The target was a DUF433 domain-containing protein from Nostocales: MDIQSCLRDRRIIHSDPEIMSGTPVFVGTRVPLQTFFDYLEGEAGLAEFLEDFPHLQAQVLLVLEVIAKAMLDQERTARAHST

The starting antibody Fv, numbered sequentially along each chain, was: VH: EVQLVESGGGLVQPGGSLRLSCAASGFKRRLLFMNWVRQAPGKGLEWVGEIVDFPKKITTHYAESVKGRFTISRDDSKNSLYLQMNSLKTEDTAVYYCARIVDPAEAALGDDDSKAPWGQGTTVTVSS VL: DIVMTQTPLSLSVTPGQPASISCKSSQSVTTSDGYSFFNWVLQKPGQSPQRLIYEASNRDSGVPDRFSGSGSGTDFTLKISRVEAEDVGVYYCMQNLSHPTFGQGTKLEIK

Backbone model:
């Protein structure tokens, strides 16, 4: 299951054709998931994201948790196959 | 104090063009969800369109009645929002407001950046 | 579009008496996490609109305690416990789950 499917199953994000043309957004908002990563890529960073969207702190921590666990699991699986 | 001020309204013939401006002042951070809303004489409020100004991605959305004729743009250097109106019709006659309509993710009690001001409005009359 | 329906459309109130305005949306504007994309906006005579209530029940800065908002899902209510002369104007409900849409407005007058 990909990361977005996991986030959807955990009710962190959802898609609705009437909200941002169906772009995945954080539940309860019109803020796209991709916008969070766009902040992180730039000079703005997490601090500016949370200044702009103070209600999303818990949700973005969960996003990072899901991604980090998925990457660690992938790394373990990759080591098992190559060792 | 946070403030929005519209300008550029006037009398124009059907088929004409007009550009409205909205100057923003007193805000400490980027205005992410900005809207144009209009009110025809003796009528209620009607949403016209929005600009959503996220880092690396600016999107615009329009009411069906104005799609293809109106364009919203932004000039960050002037802290200003614009509404370009083309192919104007008599039913476009209204007072036009710019407004910050805040997303629930932005809501924070007790600071200026949680405010959702409306401008004073600028009048557009489309008449032969 | 999400259609917002207000009742009543006109309200005449004796000063000091309570007032209540209802708004019904064509679909839920409250997410499963309890966030309501719902606001009340007042337009006083000769003035531009101003936000009164955001997220269904939170009073904006400077809004008197006599105003209270309640509701969730598709049904929302604005109450004024004691109407004053300064409260006259047109009250709009507004949702912003999708793009903003407004109710027809409720004109409040003093008797």
């Amino acid at each position: 299951m990909d990361i977005q499917s996991c986030l959807r199953d955990r009710r962190i994000i959802h898609s609705d054709p009437e909200i941002m043309s169906g772009t995945p957004v954080f539940v309860g908002t019109r803020v796209p998931l991709q916008t969070f990563f766009d902040y992180l890529e730039g000079e703005a960073g997490l601090a500016e994201f949370l200044e702009d969207f103070p209600h999303l702190q818990a949700q973005v921590l969960l996003v990072l948790e899901v991604i980090a666990k998925a990457m660690l699991d992938q790394e373990r699986t990759a080591r098992a196959h190559s060792t | 104090e946070v403030q929005l001020v519209e300008s550029g309204g006037g009398l124009v013939q059907p088929g004409g063009s007009l550009r409205l401006s909205c100057a923003a002042s007193g805000f400490k951070r980027r205005l992410l969800f900005m809207n144009w809303v209009r009110q025809a004489p003796g009528k209620g409020l009607e949403w016209v369109g929005e600009i959503v100004d996220f880092p690396k991605k600016i999107t615009t959305h329009y009411a069906e009645s104005v799609k293809g004729r109106f364009t919203i743009s932004r000039d960050d250097s002037k802290n200003s929002l614009y509404l370009q109106m083309n192919s104007l019709k008599t039913e476009d006659t209204a007072v036009y407001y710019c407004a910050r309509i805040v997303d629930p993710a932005e809501a924070a009690l007790g600071d200026d950046d949680s405010k959702a001001p409306w401008g004073q409005g600028t009048t557009v009359t489309v008449s032969s | 579009d999400i259609v917002m329906t207000q009742t009543p459309l006109s309200l005449s109130v004796t000063p000091g008496q309570p007032a209540s305005i209802s708004c019904k949306s064509s679909q839920s504007v409250t997410t499963s996490d309890g966030y309501s994309f719902f606001n009340w906006v007042l337009q006083k005579p000769g003035q531009s609109p101003q936000r009164l209530i955001y997220e269904a029940s939170n009073r904006d800065s400077g809004v008197p305690d006599r105003f209270s908002g309640s509701g969730s899902g598709t049904d929302f209510t604005l109450k004024i416990s004691r109407v004053e002369a300064e409260d006259v104007g047109v009250y709009y409900c507004m949702q912003n789950l999708s793009h903003p849409t407004f109710g027809q407005g409720t004109k409040l007058e003093i008797k």

All structures and binding changes here were computed by a model, not measured.

Round 1 mutated H:phenylalanine 54 to methionine in CDR-H2 (H: and L: mark the heavy and light chains; target residues have no prefix). The ring had rested against Pro32, Thr35 and Phe53. The model indicated impaired binding. Methionine kept only Thr35, suggesting that a flexible chain could not replace a flat ring on this largely nonpolar patch.

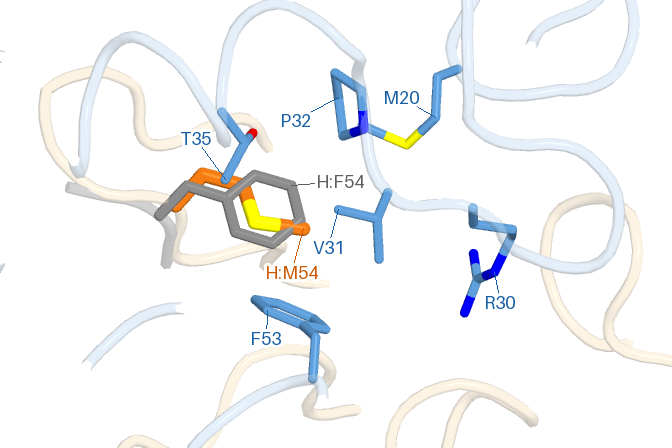
H:phenylalanine 54 to methionine near Pro32, Thr35 and Phe53, with the old side chain gray, the new one orange and target residues blue. Each close-up shows one of several predicted models, with close polar atoms joined by dashes; only those that persist from model to model count as bonds in the text.

Round 2 changed L:serine 98 to arginine in CDR-L3, where serine had touched Glu18. The variant was predicted to bind about as before, so the start remained the template. Arginine formed a salt bridge with Asp16 and reached Ile19, but losses elsewhere, including L:Leu97 against Ile19, may have offset this.

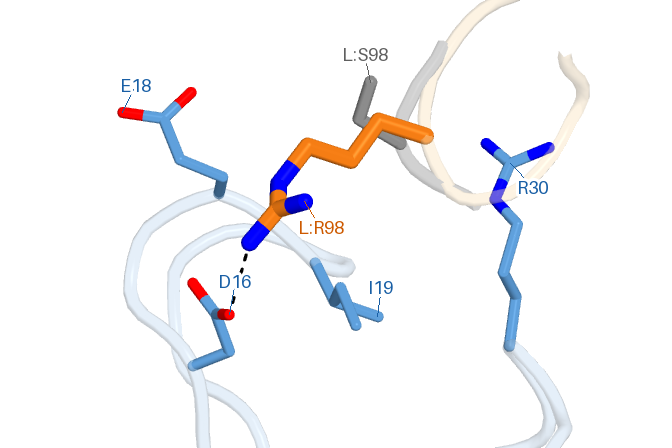
L:serine 98 to arginine beside Asp16, Glu18 and Ile19.

Round 3 combined H:arginine 29 to lysine, H:glutamate 50 to proline and L:phenylalanine 37 to serine. The originals had respectively hydrogen-bonded to the Glu51 backbone, paired with Arg30, and covered Gly28 and Thr29. In the model, the binder appeared to bind less tightly. It could not be placed reliably, so no new contacts were available to explain the drop.

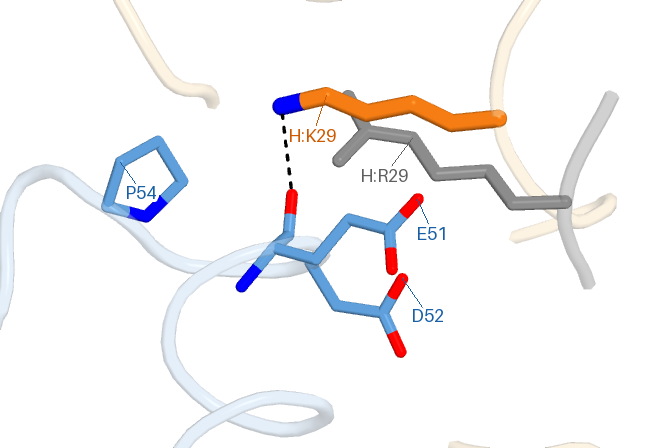
H:arginine 29 to lysine near Glu51, Asp52 and Pro54.

Round 4 tried H:phenylalanine 54 to tyrosine, L:aspartate 33 to glutamate and L:phenylalanine 37 to isoleucine. H:Phe54 had occupied the Phe53 patch, while the two CDR-L1 residues had lined Val27 through Thr29. Predicted affinity went down. Tyrosine hydrogen-bonded to the Arg30 backbone but left Phe53, and both light-chain replacements only grazed the target. Lost packing probably outweighed the new bond.

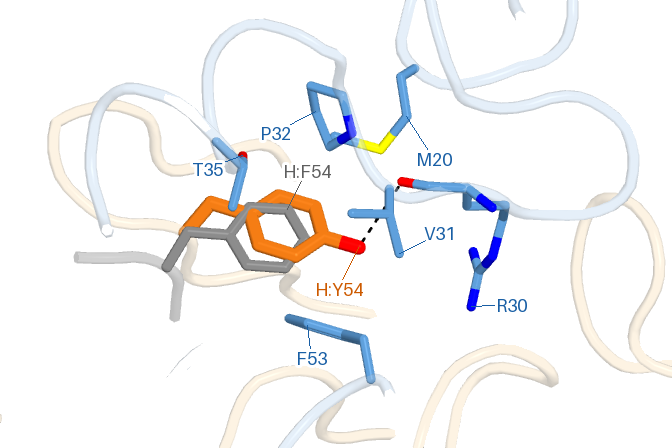
H:phenylalanine 54 to tyrosine among Arg30, Pro32, Thr35 and Phe53.

Round 5 mutated H:leucine 32 to proline in CDR-H1, where leucine had met Asp52 and Phe53. The binder was now expected to bind more readily and became the template. Proline kept Phe53, while L:Asp33 gained a salt bridge with Arg11. Proline restricts the backbone, so it may have steadied the loop in a useful shape.

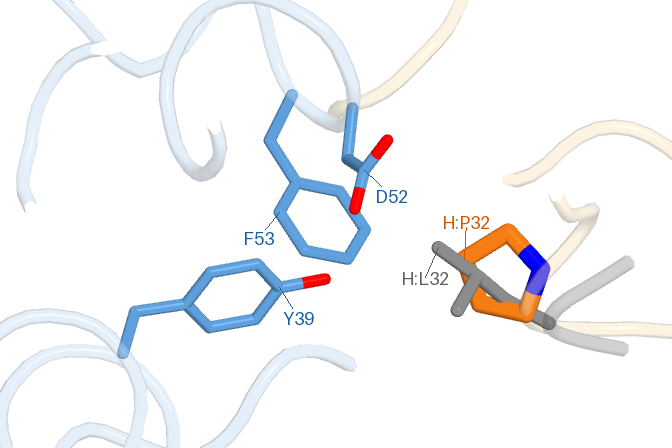
H:leucine 32 to proline near Tyr39, Asp52 and Phe53.

Round 6 combined H:lysine 56 to glycine, H:isoleucine 58 to threonine and H:alanine 105 to proline. The lysine had touched Asp38 and paired with Glu41, and the isoleucine had made no lasting contact. The alanine, in CDR-H3, had nestled against Thr29, Phe53 and Leu56, with a backbone hydrogen bond to His55.

The model reported severely impaired binding. The salt bridge vanished, proline merely brushed the target, and H:Asp103 let go of Thr29 and Arg30. Proline lacks an amide hydrogen and may have distorted this loop, though its effect could not be separated from the lost charge.

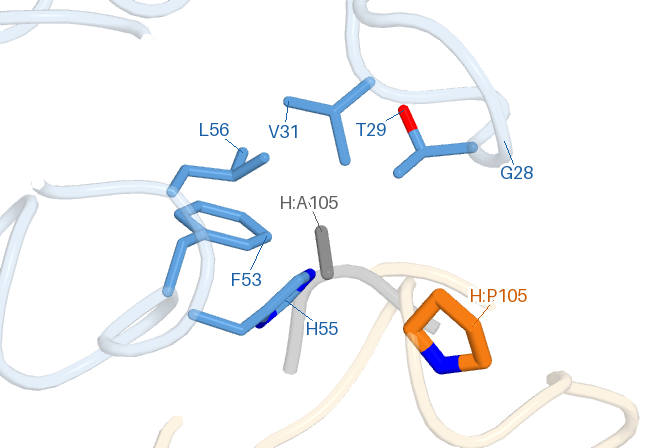
H:alanine 105 to proline near Gly28, Thr29 and His55.

Round 7 changed H:valine 52 to leucine in CDR-H2, where valine had skimmed Met20 and Arg30. Modelled binding stayed much as before, and the mutation was not kept. Leucine settled against Met20, but that extra nonpolar contact apparently added little.

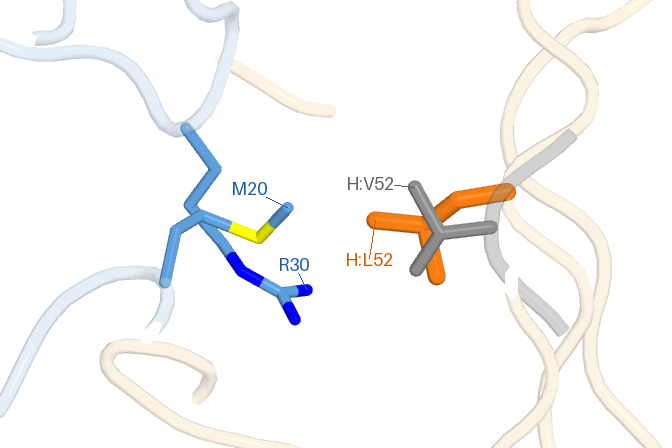
H:valine 52 to leucine beside Met20 and Arg30.

Round 8 mutated L:aspartate 33 to proline. The aspartate had leaned on Val27 and paired with Arg11. The computed complex appeared about as tight, leaving the template unchanged. Proline held only Val27, which suggested the salt bridge was dispensable, as charge pairs exposed to water often are.

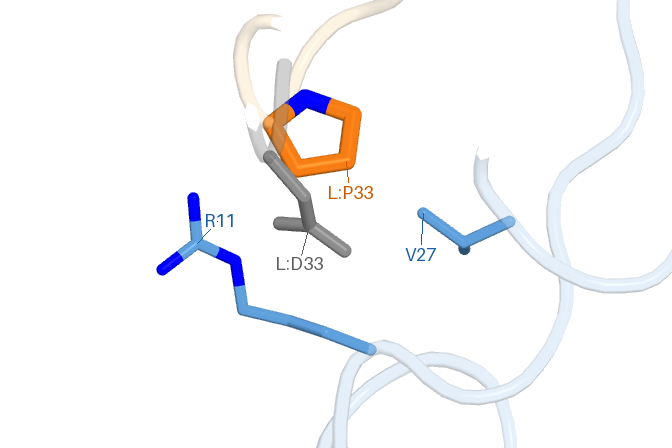
L:aspartate 33 to proline beside Arg11 and Val27.

Round 9 tried L:leucine 97 to valine, at a CDR-L3 position touching Ile19. Predicted affinity stayed about the same, and leucine was retained. Valine still reached Ile19, so a smaller aliphatic group seemed sufficient.

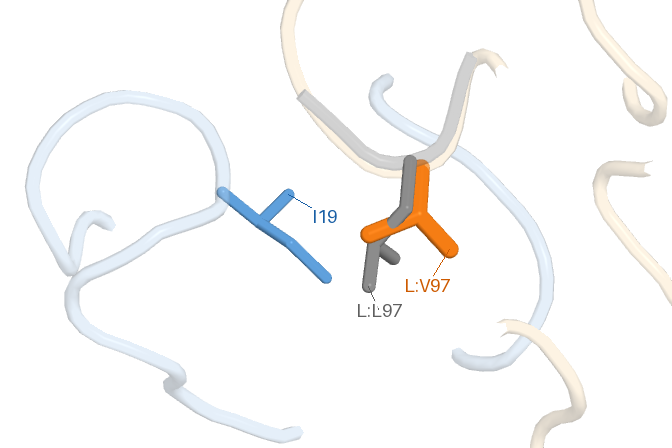
L:leucine 97 to valine next to Ile19.

Round 10 combined H:alanine 107 to glutamate, L:aspartate 33 to glutamate and L:serine 98 to asparagine. The aspartate had engaged Arg11 and Val27. The alanine had only grazed Pro54 and His55, and the serine Glu18 and Arg30. The binder was predicted to bind more readily, and all three mutations entered the template.

L:Glu33 traded Arg11 for a hydrogen bond to His14, L:Asn98 hydrogen-bonded to Glu18, and H:Glu107 had no stable partner. Nearby, H:Ala105 gained a backbone bond to Gly28. The new hydrogen bonds plausibly helped, but no single mutation could take the credit.

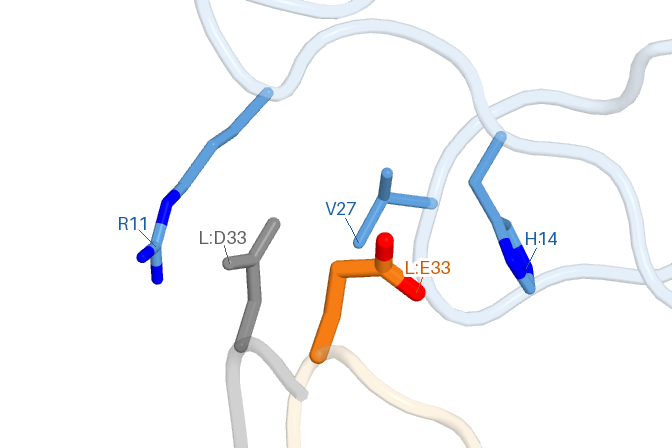
L:aspartate 33 to glutamate near Arg11, His14 and Val27.

Round 11 made H:alanine 105 to leucine, H:alanine 116 to glycine and L:glutamate 33 to aspartate. H:Ala105 had contacted only Gly28, H:Ala116 had no regular target partner, and L:Glu33 had met His14 and Val27. The model showed improved binding, making this the template.

Leucine kept the Gly28 backbone bond and extended to Thr29 and His55. L:Asp33 regained Arg11, L:Asn98 added a backbone hydrogen bond to Arg30, and H:Gly116 stayed out of contact. Leucine may have filled space that alanine left open, although it was not tested alone.

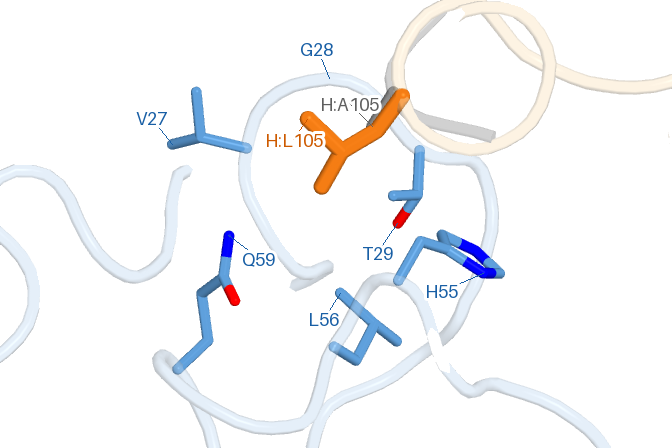
H:alanine 105 to leucine near Gly28, Thr29 and His55.

Round 12 combined H:lysine 56 to glycine, H:leucine 105 to alanine and L:proline 100 to leucine. The lysine had engaged Asp38 and Glu41, the leucine Gly28, Thr29 and His55, and the proline nothing consistently. The variant was predicted to bind more loosely. Neither H:Gly56 nor L:Leu100 held the target, and H:Ala105 retained just Gly28. Losing both a charge pair and packing was the likely cost.

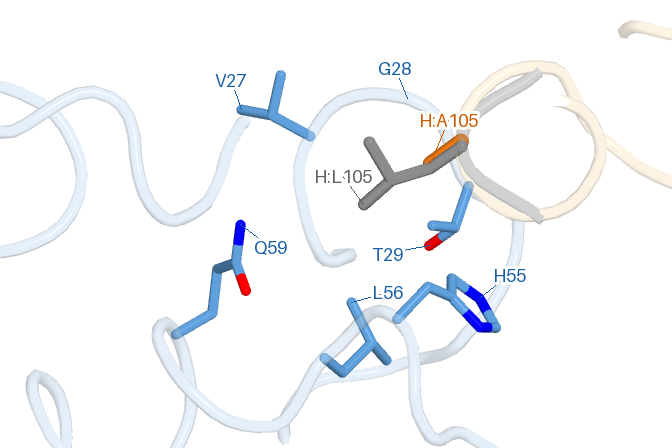
H:leucine 105 to alanine near Gly28, Thr29 and His55.

Round 13 tried H:lysine 56 to arginine, H:glutamate 107 to alanine and L:asparagine 98 to serine. The lysine had paired with Glu41, the glutamate had lacked a partner, and the asparagine had bonded to Glu18 and Arg30. The modelled binder appeared to hold about as tightly, and the template stood. Arginine only brushed Asp38 and Glu41, alanine made no firm contact, and serine kept the backbone bond to Arg30. Preserving that bond and a positive charge near the acids may have been enough.

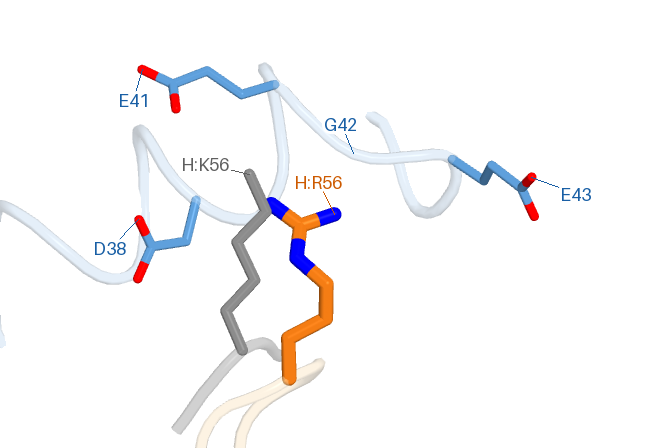
H:lysine 56 to arginine beside Asp38 and Glu41.

Round 14 combined H:phenylalanine 54 to tryptophan, L:leucine 97 to methionine and L:asparagine 98 to histidine. The phenylalanine had covered Pro32, Thr35 and Phe53, the leucine had touched Glu18 and Ile19, and the asparagine had bonded to Glu18 and Arg30. Predicted affinity fell. Tryptophan and methionine preserved their predecessors' contacts, but histidine lay against Glu18 with neither hydrogen bond, and heavy-chain packing against Met20 disappeared. The larger rings may have disturbed the fit.

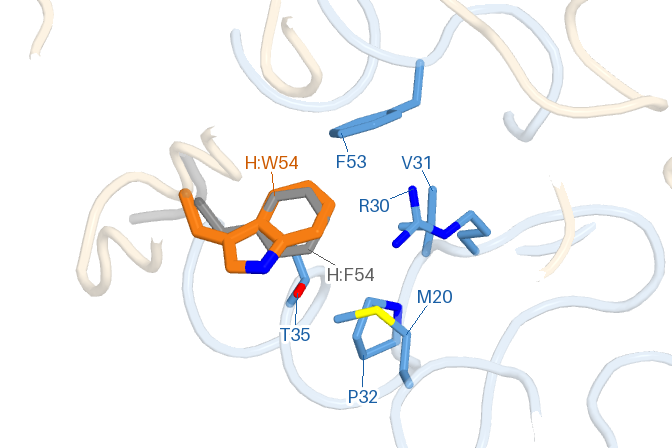
H:phenylalanine 54 to tryptophan among Val31, Pro32, Thr35 and Phe53.

Round 15 changed only L:asparagine 98 to tryptophan, at the position bonded to Glu18 and Arg30. The binder was now expected to bind less readily. Tryptophan spread across Glu18 through Ser21 but made neither bond, while H:Phe33 and H:Val52 lost Met20. A broad ring was apparently a poor exchange for well-placed polar groups.

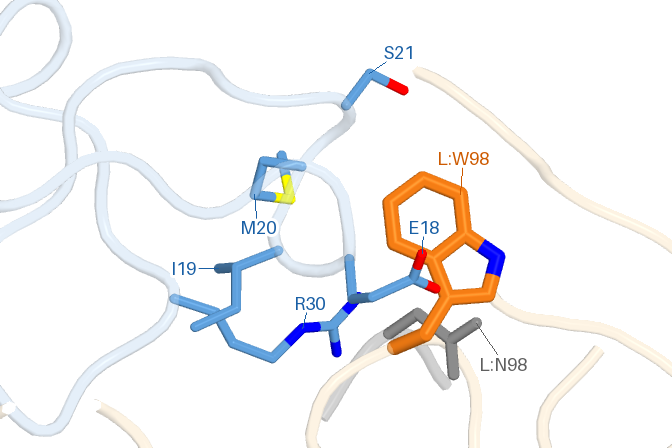
L:asparagine 98 to tryptophan near Glu18, Ile19, Met20, Ser21 and Arg30.

The best design overall came from round 11: VH: EVQLVESGGGLVQPGGSLRLSCAASGFKRRLPFMNWVRQAPGKGLEWVGEIVDFPKKITTHYAESVKGRFTISRDDSKNSLYLQMNSLKTEDTAVYYCARIVDPLEEALGDDDSKGPWGQGTTVTVSS VL: DIVMTQTPLSLSVTPGQPASISCKSSQSVTTSDGYSFFNWVLQKPGQSPQRLIYEASNRDSGVPDRFSGSGSGTDFTLKISRVEAEDVGVYYCMQNLNHPTFGQGTKLEIK

It differed from the start by H:Pro32, H:Leu105, H:Glu107, H:Gly116 and L:Asn98. Its predicted binding was far better, and its interface was modelled with confidence.

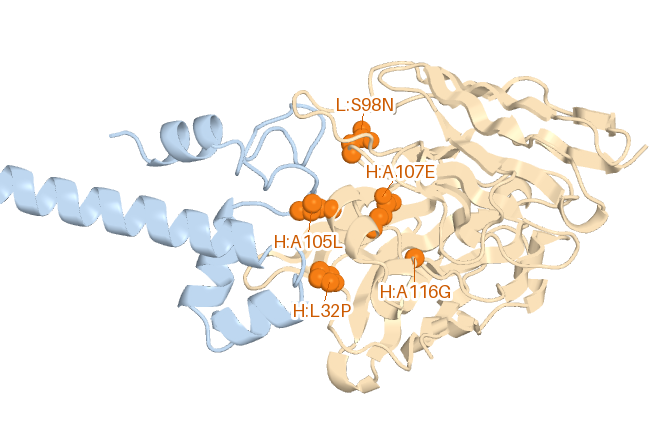
The final complex, with the target pale blue, the binder pale orange and side chains that differ from the start as orange spheres.

For this target, the predictions favored phenylalanine at H:54 against Pro32, Thr35 and Phe53, with proline at H:32 also meeting Phe53. On evidence from combined mutations, they favored leucine at H:105 against Gly28, Thr29 and His55, and a positive side chain at H:56 near Asp38 and Glu41. A small polar residue suited L:98 beside Glu18, although arginine was tolerated. The best design also kept H:Glu50 paired with Arg30 and L:Phe37 over Gly28 and Thr29, neither of which was tested alone. There was more latitude at H:52, L:33 and L:97.

The predictions argued against methionine at H:54 and tryptophan at L:98. Less certainly, they disfavored larger rings at H:54, histidine at L:98, glycine at H:56, proline at H:50 or H:105, and smaller side chains at L:37.